# Substitutions in an antibody Fv against an ABM domain-containing protein

The target, an ABM domain-containing protein from Alphaproteobacteria: MARVQSIARFKIHPGKTEEFKRLSANCMALAKANDTGTIRYDIFMNDDETEALVYEEFESSEAALIHFGNMGENAAAIFNIVDMEGETWGEPTGEHRKSLEEHGVKGLKPFMRFSE

The starting Fv, numbered sequentially along each chain: VH: EVQLVESGGGLVQPGGSLRLSCAASGYTSPIYDINWVRQAPGKGLEWVGDIGMLSGLINYNQNFKDRFTISRDKSKNTAYLQMNSLRAEDTAVYYCARSSLDVFKGELDFYWGQGTLVTVSS VL: DIQMTQSPSSLSASVGDRVTITCRASESLSSNLVTILNWFQQKPGKAPKLLIYSADKLQSGVPSRFSGSGSGTDFTLTISSLQPEDFATYYCHQGSNSFQAFGQGTKVEIK

Computed backbone of the complex, before any changes:
Amino acid sequence: MARVQSIARFKIHPGKTEEFKRLSANCMALAKANDTGTIRYDIFMNDDETEALVYEEFESSEAALIHFGNMGENAAAIFNIVDMEGETWGEPTGEHRKSLEEHGVKGLKPFMRFSE
Amino acid sequence: EVQLVESGGGLVQPGGSLRLSCAASGYTSPIYDINWVRQAPGKGLEWVGDIGMLSGLINYNQNFKDRFTISRDKSKNTAYLQMNSLRAEDTAVYYCARSSLDVFKGELDFYWGQGTLVTVSS
Amino acid sequence: DIQMTQSPSSLSASVGDRVTITCRASESLSSNLVTILNWFQQKPGKAPKLLIYSADKLQSGVPSRFSGSGSGTDFTLTISSLQPEDFATYYCHQGSNSFQAFGQGTKVEIK
């Protein structure tokens, strides 16, 4: 199966930074405990903690769907307190691709790679 | 439309075993859990456990973990409840229920099957 | 493990009455910033049906006379004007990623 890589950029709603941090910690703990096929799940914040970037890499679209299911309500709560933009350059398939398209995640084509 | 059909209920003697099946069909997301919930005659609902149909992650009510095993066959969209060392107090209607959460919209669907009766009696 | 306690265990009411059912959690459901509290309706001989999820969100197809509220440990289901089809048993339910629990139920009967 083709690997899927994506980023999500969050603009955290005013006054919601501490809530975002706690929900993110919950999501990370659930992912660490229960994910299969997650290669990377990294969260970065800007200096004033008003924005976050989430980098995700999965072995497959199935692994990505498992990841979102495992985070469950905690992920749903995050989406309620942020504005999100996302991009993917892997090869999402099936229901994963449909979900990404429905939520406006931009697909990027491979152009040049340093490694094969 | 989501459809859930429990099967495998019936009469069994104390100490016996029984395997229930929950077959799911429909046109909704493949990301869902199957929940096992039982209801003894005249009593309330009691959660037995659940399984993520994609992830295979299983959670149990600790009261049943030593005697009941949940499993699934992803290719058949079917979850199973294996019940061992059955006792009279296990007599109940056993429901399966499909739950799915759209994390982007925060919308929950929770659909129940018709239930299957298990009677544990000499 | 979180236990859910409903009150009352039963009540009698007339068509048109306002009915309030309460549910108390043994621990706050808001401590992790996620409230996973649902309400189900069950009629005799039938499977339960979801009415309310996330404490106050109405499931699609459920009449607007049903509403939910509450946070922390205390939650309510309100039926603003009871209808003949609303005579049933109602269950609150908490669902975390690792544990679920139902209240013992509240039976709503015709007076």

Every structure and outcome here came from computation, with nothing measured in a laboratory.

## 1. Heavy-chain V103L

Heavy-chain V103, in CDR-H3, rested against the target's G72, A75 and A76. Leucine in its place was disfavored by the calculation. It reached F68 but left A76, while heavy-chain K105 lost a salt bridge to the target's E102 and light-chain N97 lost a hydrogen bond to the target's N70 backbone. Leucine branches farther from the backbone than valine, which may have shifted the loop.

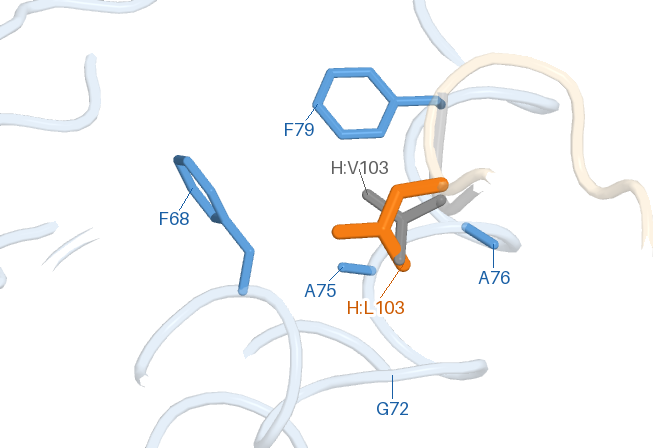
Heavy-chain V103L, with the old side chain gray, the new one orange, and target residues F68, G72, A75, A76 and F79 blue. Each close-up shows one of several predicted models, with close polar atoms joined by dashes; the description keeps to bonds found in a majority of the models.

## 2. Heavy-chain L54V / light-chain I36K

Heavy-chain L54 (CDR-H2) lay against the target's helical E62, L65 and I66, and light-chain I36 (CDR-L1) against E73. The calculation strongly disfavored the pair, returning no reliable pose. Valine may have been too short, or lysine awkward despite the nearby acid, but their effects could not be separated.

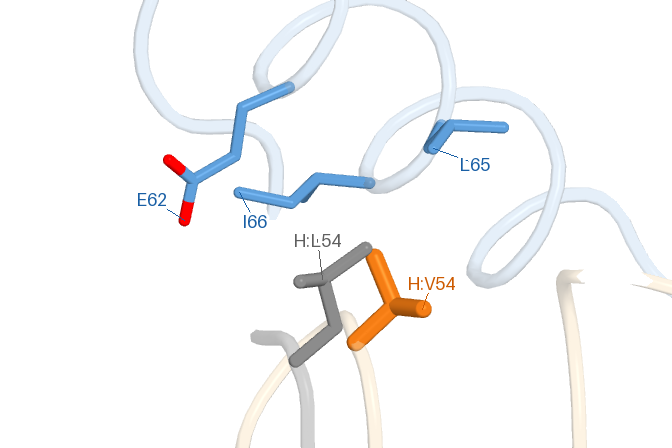
Heavy-chain L54V with target E62, L65 and I66.

## 3. Heavy-chain L54F

The same leucine, beside the target's E62, L65 and I66, became phenylalanine. This variant was heavily disfavored and could not be placed on the target with confidence. Since both side chains are hydrophobic, the site probably depended on leucine's particular shape.

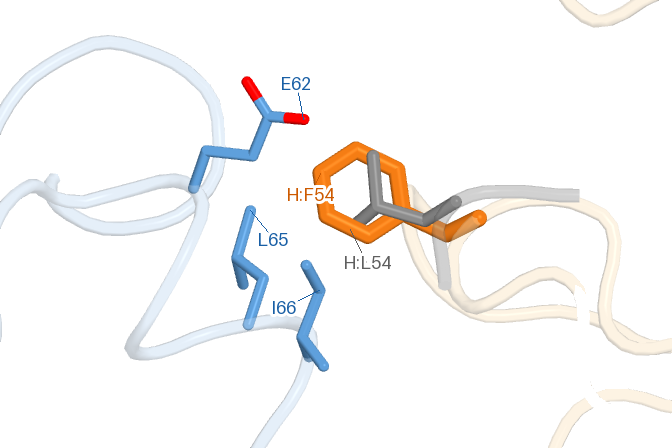
Heavy-chain L54F with target E62, L65 and I66.

## 4. Heavy-chain F104T

Heavy-chain F104, in CDR-H3, nestled among the target's F68, F79, M84 and H103. Threonine was strongly disfavored, leaving the complex without a dependable model. A small, partly polar side chain presumably could not fill this largely hydrophobic pocket.

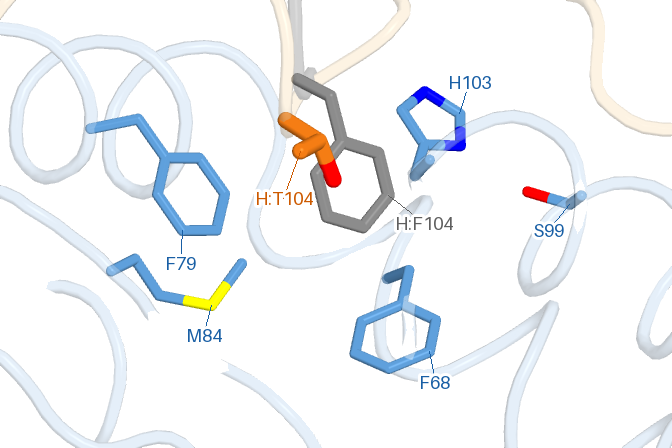
Heavy-chain F104T with target F68, F79, M84, S99 and H103.

## 5. Heavy-chain L54F/L101E / light-chain L33Y

Heavy-chain L54 touched the target's E62, L65 and I66, and L101 (CDR-H3) touched G72 and E73; light-chain L33 (CDR-L1) had no consistent contact. The calculation disfavored the combination by a wide margin, and no credible pose emerged. Glutamate near E73 could have been repelled, but L54F alone had already produced such a result.

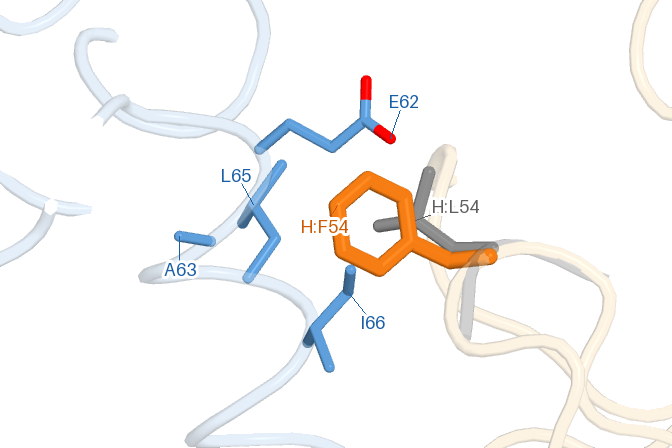
Heavy-chain L54F, with the variant overlaid on the earlier design's pose, beside target E62, A63, L65 and I66.

## 6. Heavy-chain F104K

Lysine replaced the heavy-chain phenylalanine that sat among the target's F68, F79, M84 and H103. It was sharply disfavored, with the pose left uncertain. Lysine has length but no flat ring, and burying its charge among nonpolar residues would likely be costly.

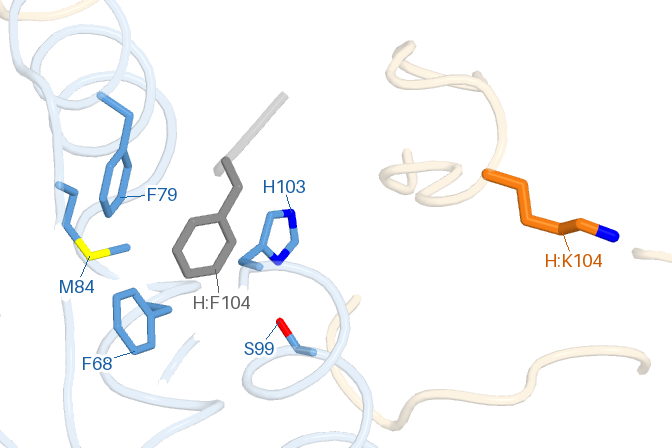
Heavy-chain F104K, superimposed on the earlier design's pose, with target F68, F79, M84, S99 and H103.

## 7. Heavy-chain M53F

Heavy-chain M53, in CDR-H2, made no lasting contact with the target. Phenylalanine was favored by the calculation, and this variant replaced the starting design as the running best. F53 had no steady contact either, yet light-chain N32 gained a backbone hydrogen bond to the target's R22, and light-chain L33 settled against N26 and L30. The effect was presumably indirect; the contacts did not reveal how it arose.

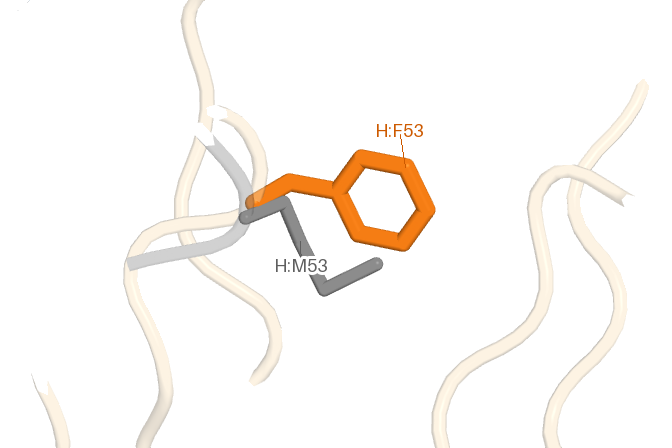
Heavy-chain M53F, with no target residue near enough to be drawn.

## 8. Light-chain L33G

In the running best, light-chain L33 leaned on the target's helical N26 and L30. The calculation disfavored glycine here. G33 only grazed R22, light-chain V34 lost its backbone hydrogen bond to the target's N74, and light-chain N97 came away from L30. Removing the side chain probably both cost packing and loosened CDR-L1.

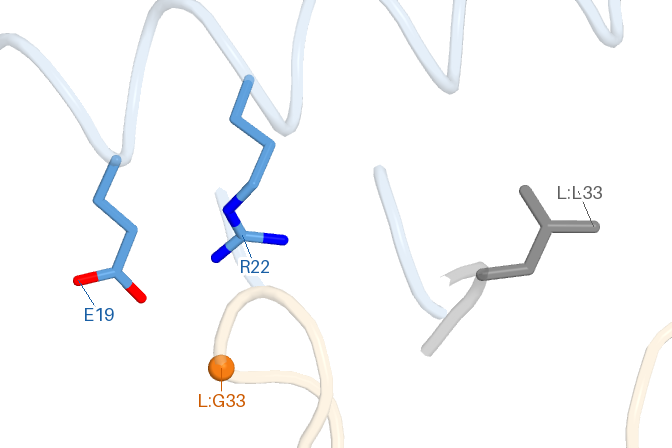
Light-chain L33G, with the old binder overlaid on the new pose, beside target E19 and R22.

## 9. Heavy-chain F104V / light-chain N32Q/L33S

Heavy-chain F104 occupied the target's F68, F79, M84 and H103 pocket. Light-chain N32 made backbone hydrogen bonds to R22 and N26, while L33 touched N26 and L30. Together the substitutions were strongly disfavored and yielded no trustworthy pose. Losing the ring at 104 may have sufficed, although both light-chain changes could have contributed.

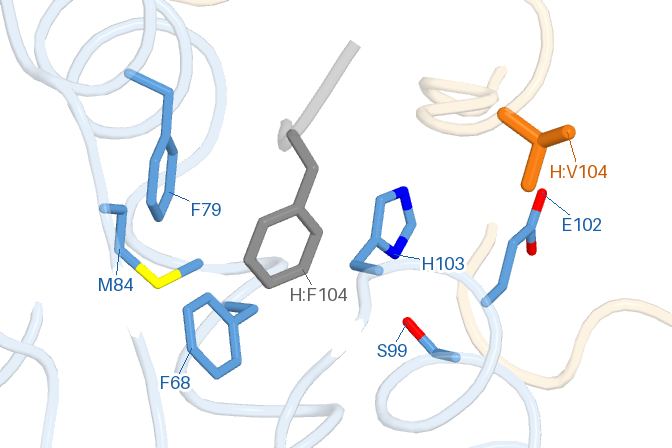
Heavy-chain F104V, placed on the earlier design's pose, with target F68, F79, M84, S99, E102 and H103.

## 10. Heavy-chain V103I / light-chain S31Q/G95R

Heavy-chain V103 now touched the target's G72, A75, A76 and F79. Light-chain S31 (CDR-L1) just brushed R22, as G95 (CDR-L3) did E73. The calculation favored this variant, and all three substitutions entered the running best.

I103 kept valine's contacts and added F68. R95 formed a salt bridge with E73, which light-chain V34 also came to touch, while Q31 had no stable partner. Unlike leucine, isoleucine retains valine's branching near the backbone, perhaps adding bulk without disturbing the loop. The new charge pair was also a plausible contributor, but no substitution was tested alone.

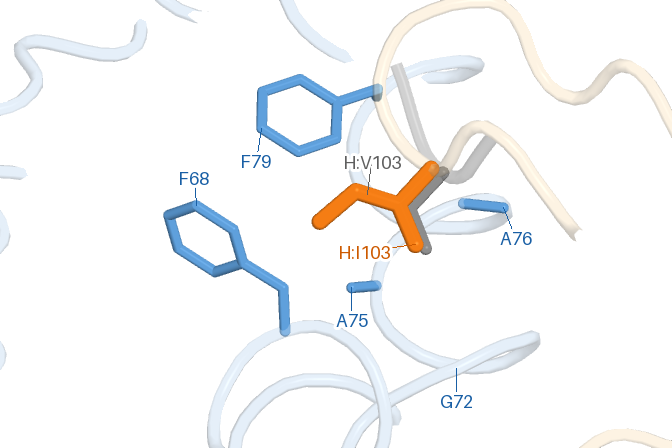
Heavy-chain V103I with target F68, G72, A75, A76 and F79.

## 11. Light-chain L33G

Light-chain L33, still against the target's N26 and L30, was changed to glycine in the updated running best. Once again the substitution was disfavored. G33 scarcely reached N26, and the light-chain V34 hydrogen bond to N74 and N97 contact with L30 both disappeared. The repeated losses suggested that leucine helped position its neighbors.

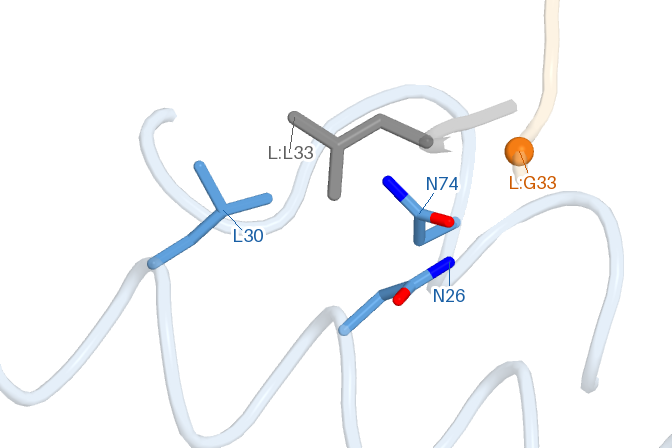
Light-chain L33G with target N26, L30 and N74.

## 12. Heavy-chain L54M / light-chain I36H

Heavy-chain L54 met the target's E62, L65 and I66, and light-chain I36 met E73. This pairing was heavily disfavored by the calculation. H36 touched and hydrogen-bonded to E73, and heavy-chain L101 gained A76, but M54 retained only E62. Heavy-chain S55 left I66, light-chain N32 lost its bond to R22, and light-chain L33 left N26. The lost packing may have outweighed the new hydrogen bond, though either substitution could have been responsible.

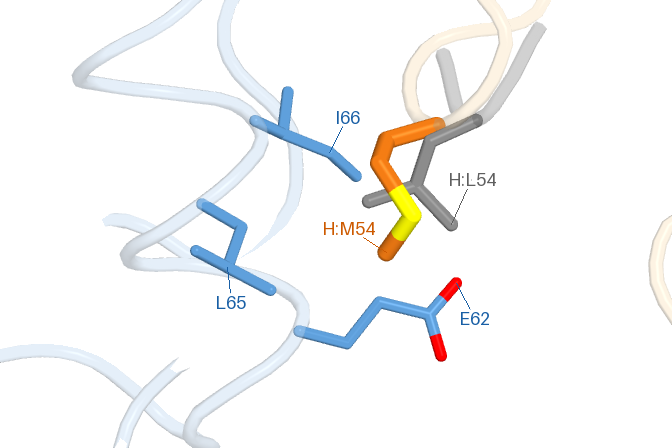
Heavy-chain L54M with target E62, L65 and I66.

## 13. Light-chain N32W

Light-chain N32 held the target's R22 and N26 through backbone hydrogen bonds. The calculation disfavored tryptophan at this position. W32 made no persistent contact, and neighboring L33 slipped off N26. Even backbone bonds can depend on the side chain, and the bulky ring probably displaced this stretch of loop.

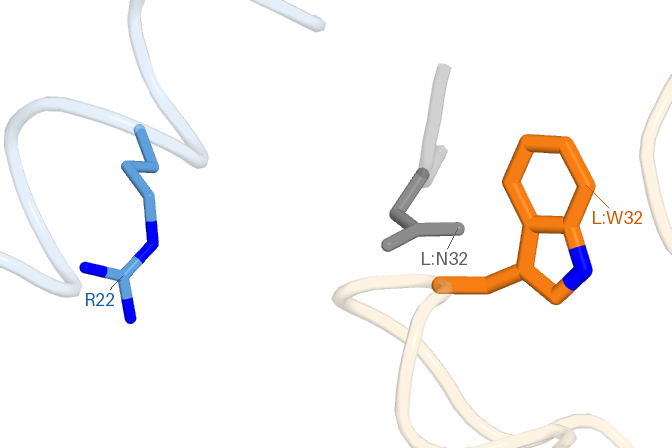
Light-chain N32W with target R22.

## 14. Heavy-chain K105H

Heavy-chain K105, in CDR-H3, lay against the target's H103 in the running best. Histidine was strongly disfavored. It kept that contact and added a hydrogen bond to H103, but heavy-chain I103 left G72, and light-chain N32 and V34 lost their backbone bonds to R22 and N74, respectively. Accommodating the ring may have tilted the Fv, trading a local gain for wider losses.

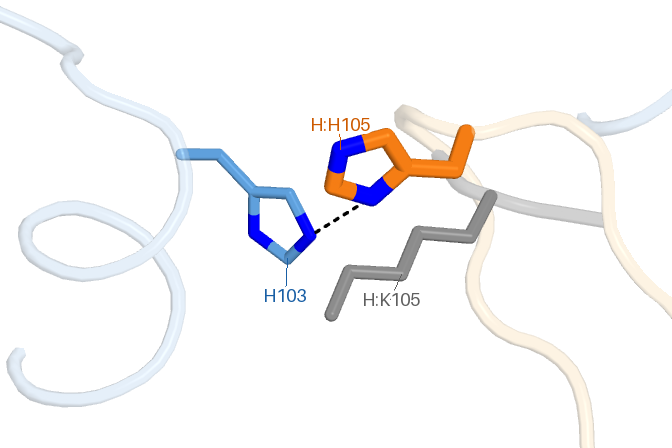
Heavy-chain K105H with target H103.

## 15. Light-chain V34I/I36Q

Light-chain V34 and I36 both touched the target's E73, and V34 also contacted N74 and made a backbone hydrogen bond to it. The double substitution was disfavored by the calculation. I34 had no steady contact and Q36 only skimmed E73. Light-chain N32 also lost its bond to R22, and N97 its contact with L30. Extra bulk at 34 or polarity at 36 may have unseated the loop.

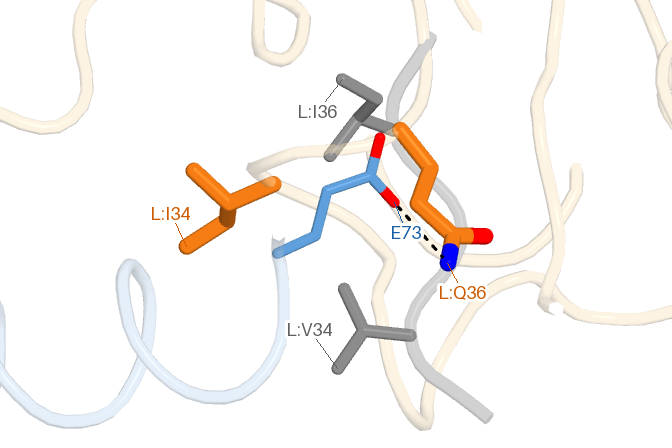
Light-chain V34I/I36Q, with the old binder superimposed on the new pose, beside target E73.

## 16. Heavy-chain K105T / light-chain I36V

Heavy-chain K105 rested on the target's H103, and light-chain I36 on E73. Favored by the calculation, this pair was carried into the running best. T105 made only glancing contact with H103, while V36 held on to E73. Light-chain Q31 gained a backbone hydrogen bond to R22, although heavy-chain I103 left A76. Smaller side chains may have let the loops settle more comfortably, but neither substitution could be credited individually.

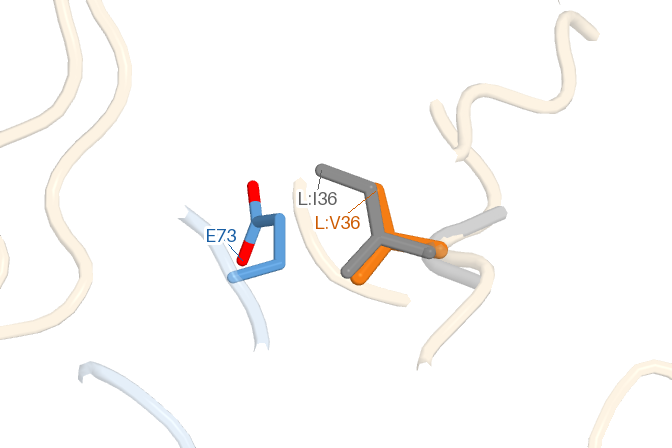
Light-chain I36V with target E73.

## 17. Heavy-chain I31F/F104Q / light-chain V34Y

Heavy-chain I31 (CDR-H1) touched the target's L65, and F104 touched F79, M84 and H103. Light-chain V34 sat against E73 and N74, with a backbone hydrogen bond to the latter. The calculation strongly disfavored the variant and found no convincing pose. Polar glutamine in the hydrophobic pocket was a likely cause, though the new rings might also have crowded their sites.

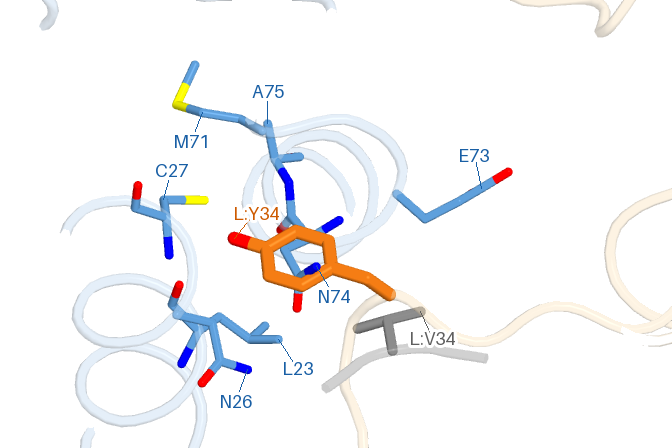
Light-chain V34Y, overlaid on the earlier design's pose, with target L23, N26, C27, M71, E73, N74 and A75.

## The resulting design

Variant 16 was the overall best, carrying heavy-chain M53F/V103I/K105T and light-chain S31Q/I36V/G95R. The calculation strongly favored it over the starting design and modelled its interface with confidence.

Its sequence: VH: EVQLVESGGGLVQPGGSLRLSCAASGYTSPIYDINWVRQAPGKGLEWVGDIGFLSGLINYNQNFKDRFTISRDKSKNTAYLQMNSLRAEDTAVYYCARSSLDIFTGELDFYWGQGTLVTVSS VL: DIQMTQSPSSLSASVGDRVTITCRASESLSQNLVTVLNWFQQKPGKAPKLLIYSADKLQSGVPSRFSGSGSGTDFTLTISSLQPEDFATYYCHQRSNSFQAFGQGTKVEIK

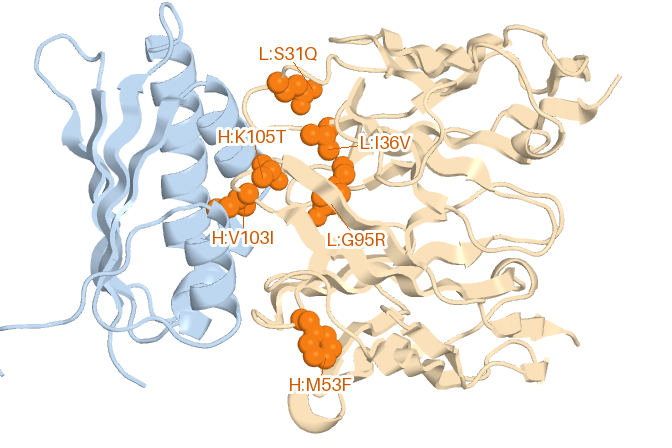
The whole final complex, with the target pale blue, the binder pale orange and side chains that differ from the start as orange spheres.

## What this target wants from a binder

On the heavy chain, the predictions favored phenylalanine at 104, against the target's F79, M84 and H103, and leucine at 54, against L65 and I66. Every variant replacing either was strongly disfavored. Position 103 appeared to suit a beta-branched hydrophobic residue facing F68, G72, A75 and F79. Phenylalanine was preferred to methionine at 53 despite lacking steady target contact. Heavy-chain P30, I31, S55, L57, L101 and D102 supplied further contacts, as did a salt bridge from framework K74 to the target's E62, but none was tested alone.

On the light chain, the predictions favored keeping N32, L33 and V34, which lay along the target's R22, N26, L30, E73 and N74, with Q31 and N97 adding contacts to R22 and L30. The target's E73 was best met by a small hydrophobic residue at 36 and arginine at 95, although those substitutions, like threonine at heavy-chain 105, were favored only within combinations.

The predictions argued against small or polar residues at heavy-chain 104, phenylalanine at 54, leucine at 103 and histidine at 105, and against tryptophan at light-chain 32 or glycine at 33. They favored preserving the fit of both chains together over gaining a local hydrogen bond at the expense of contacts elsewhere.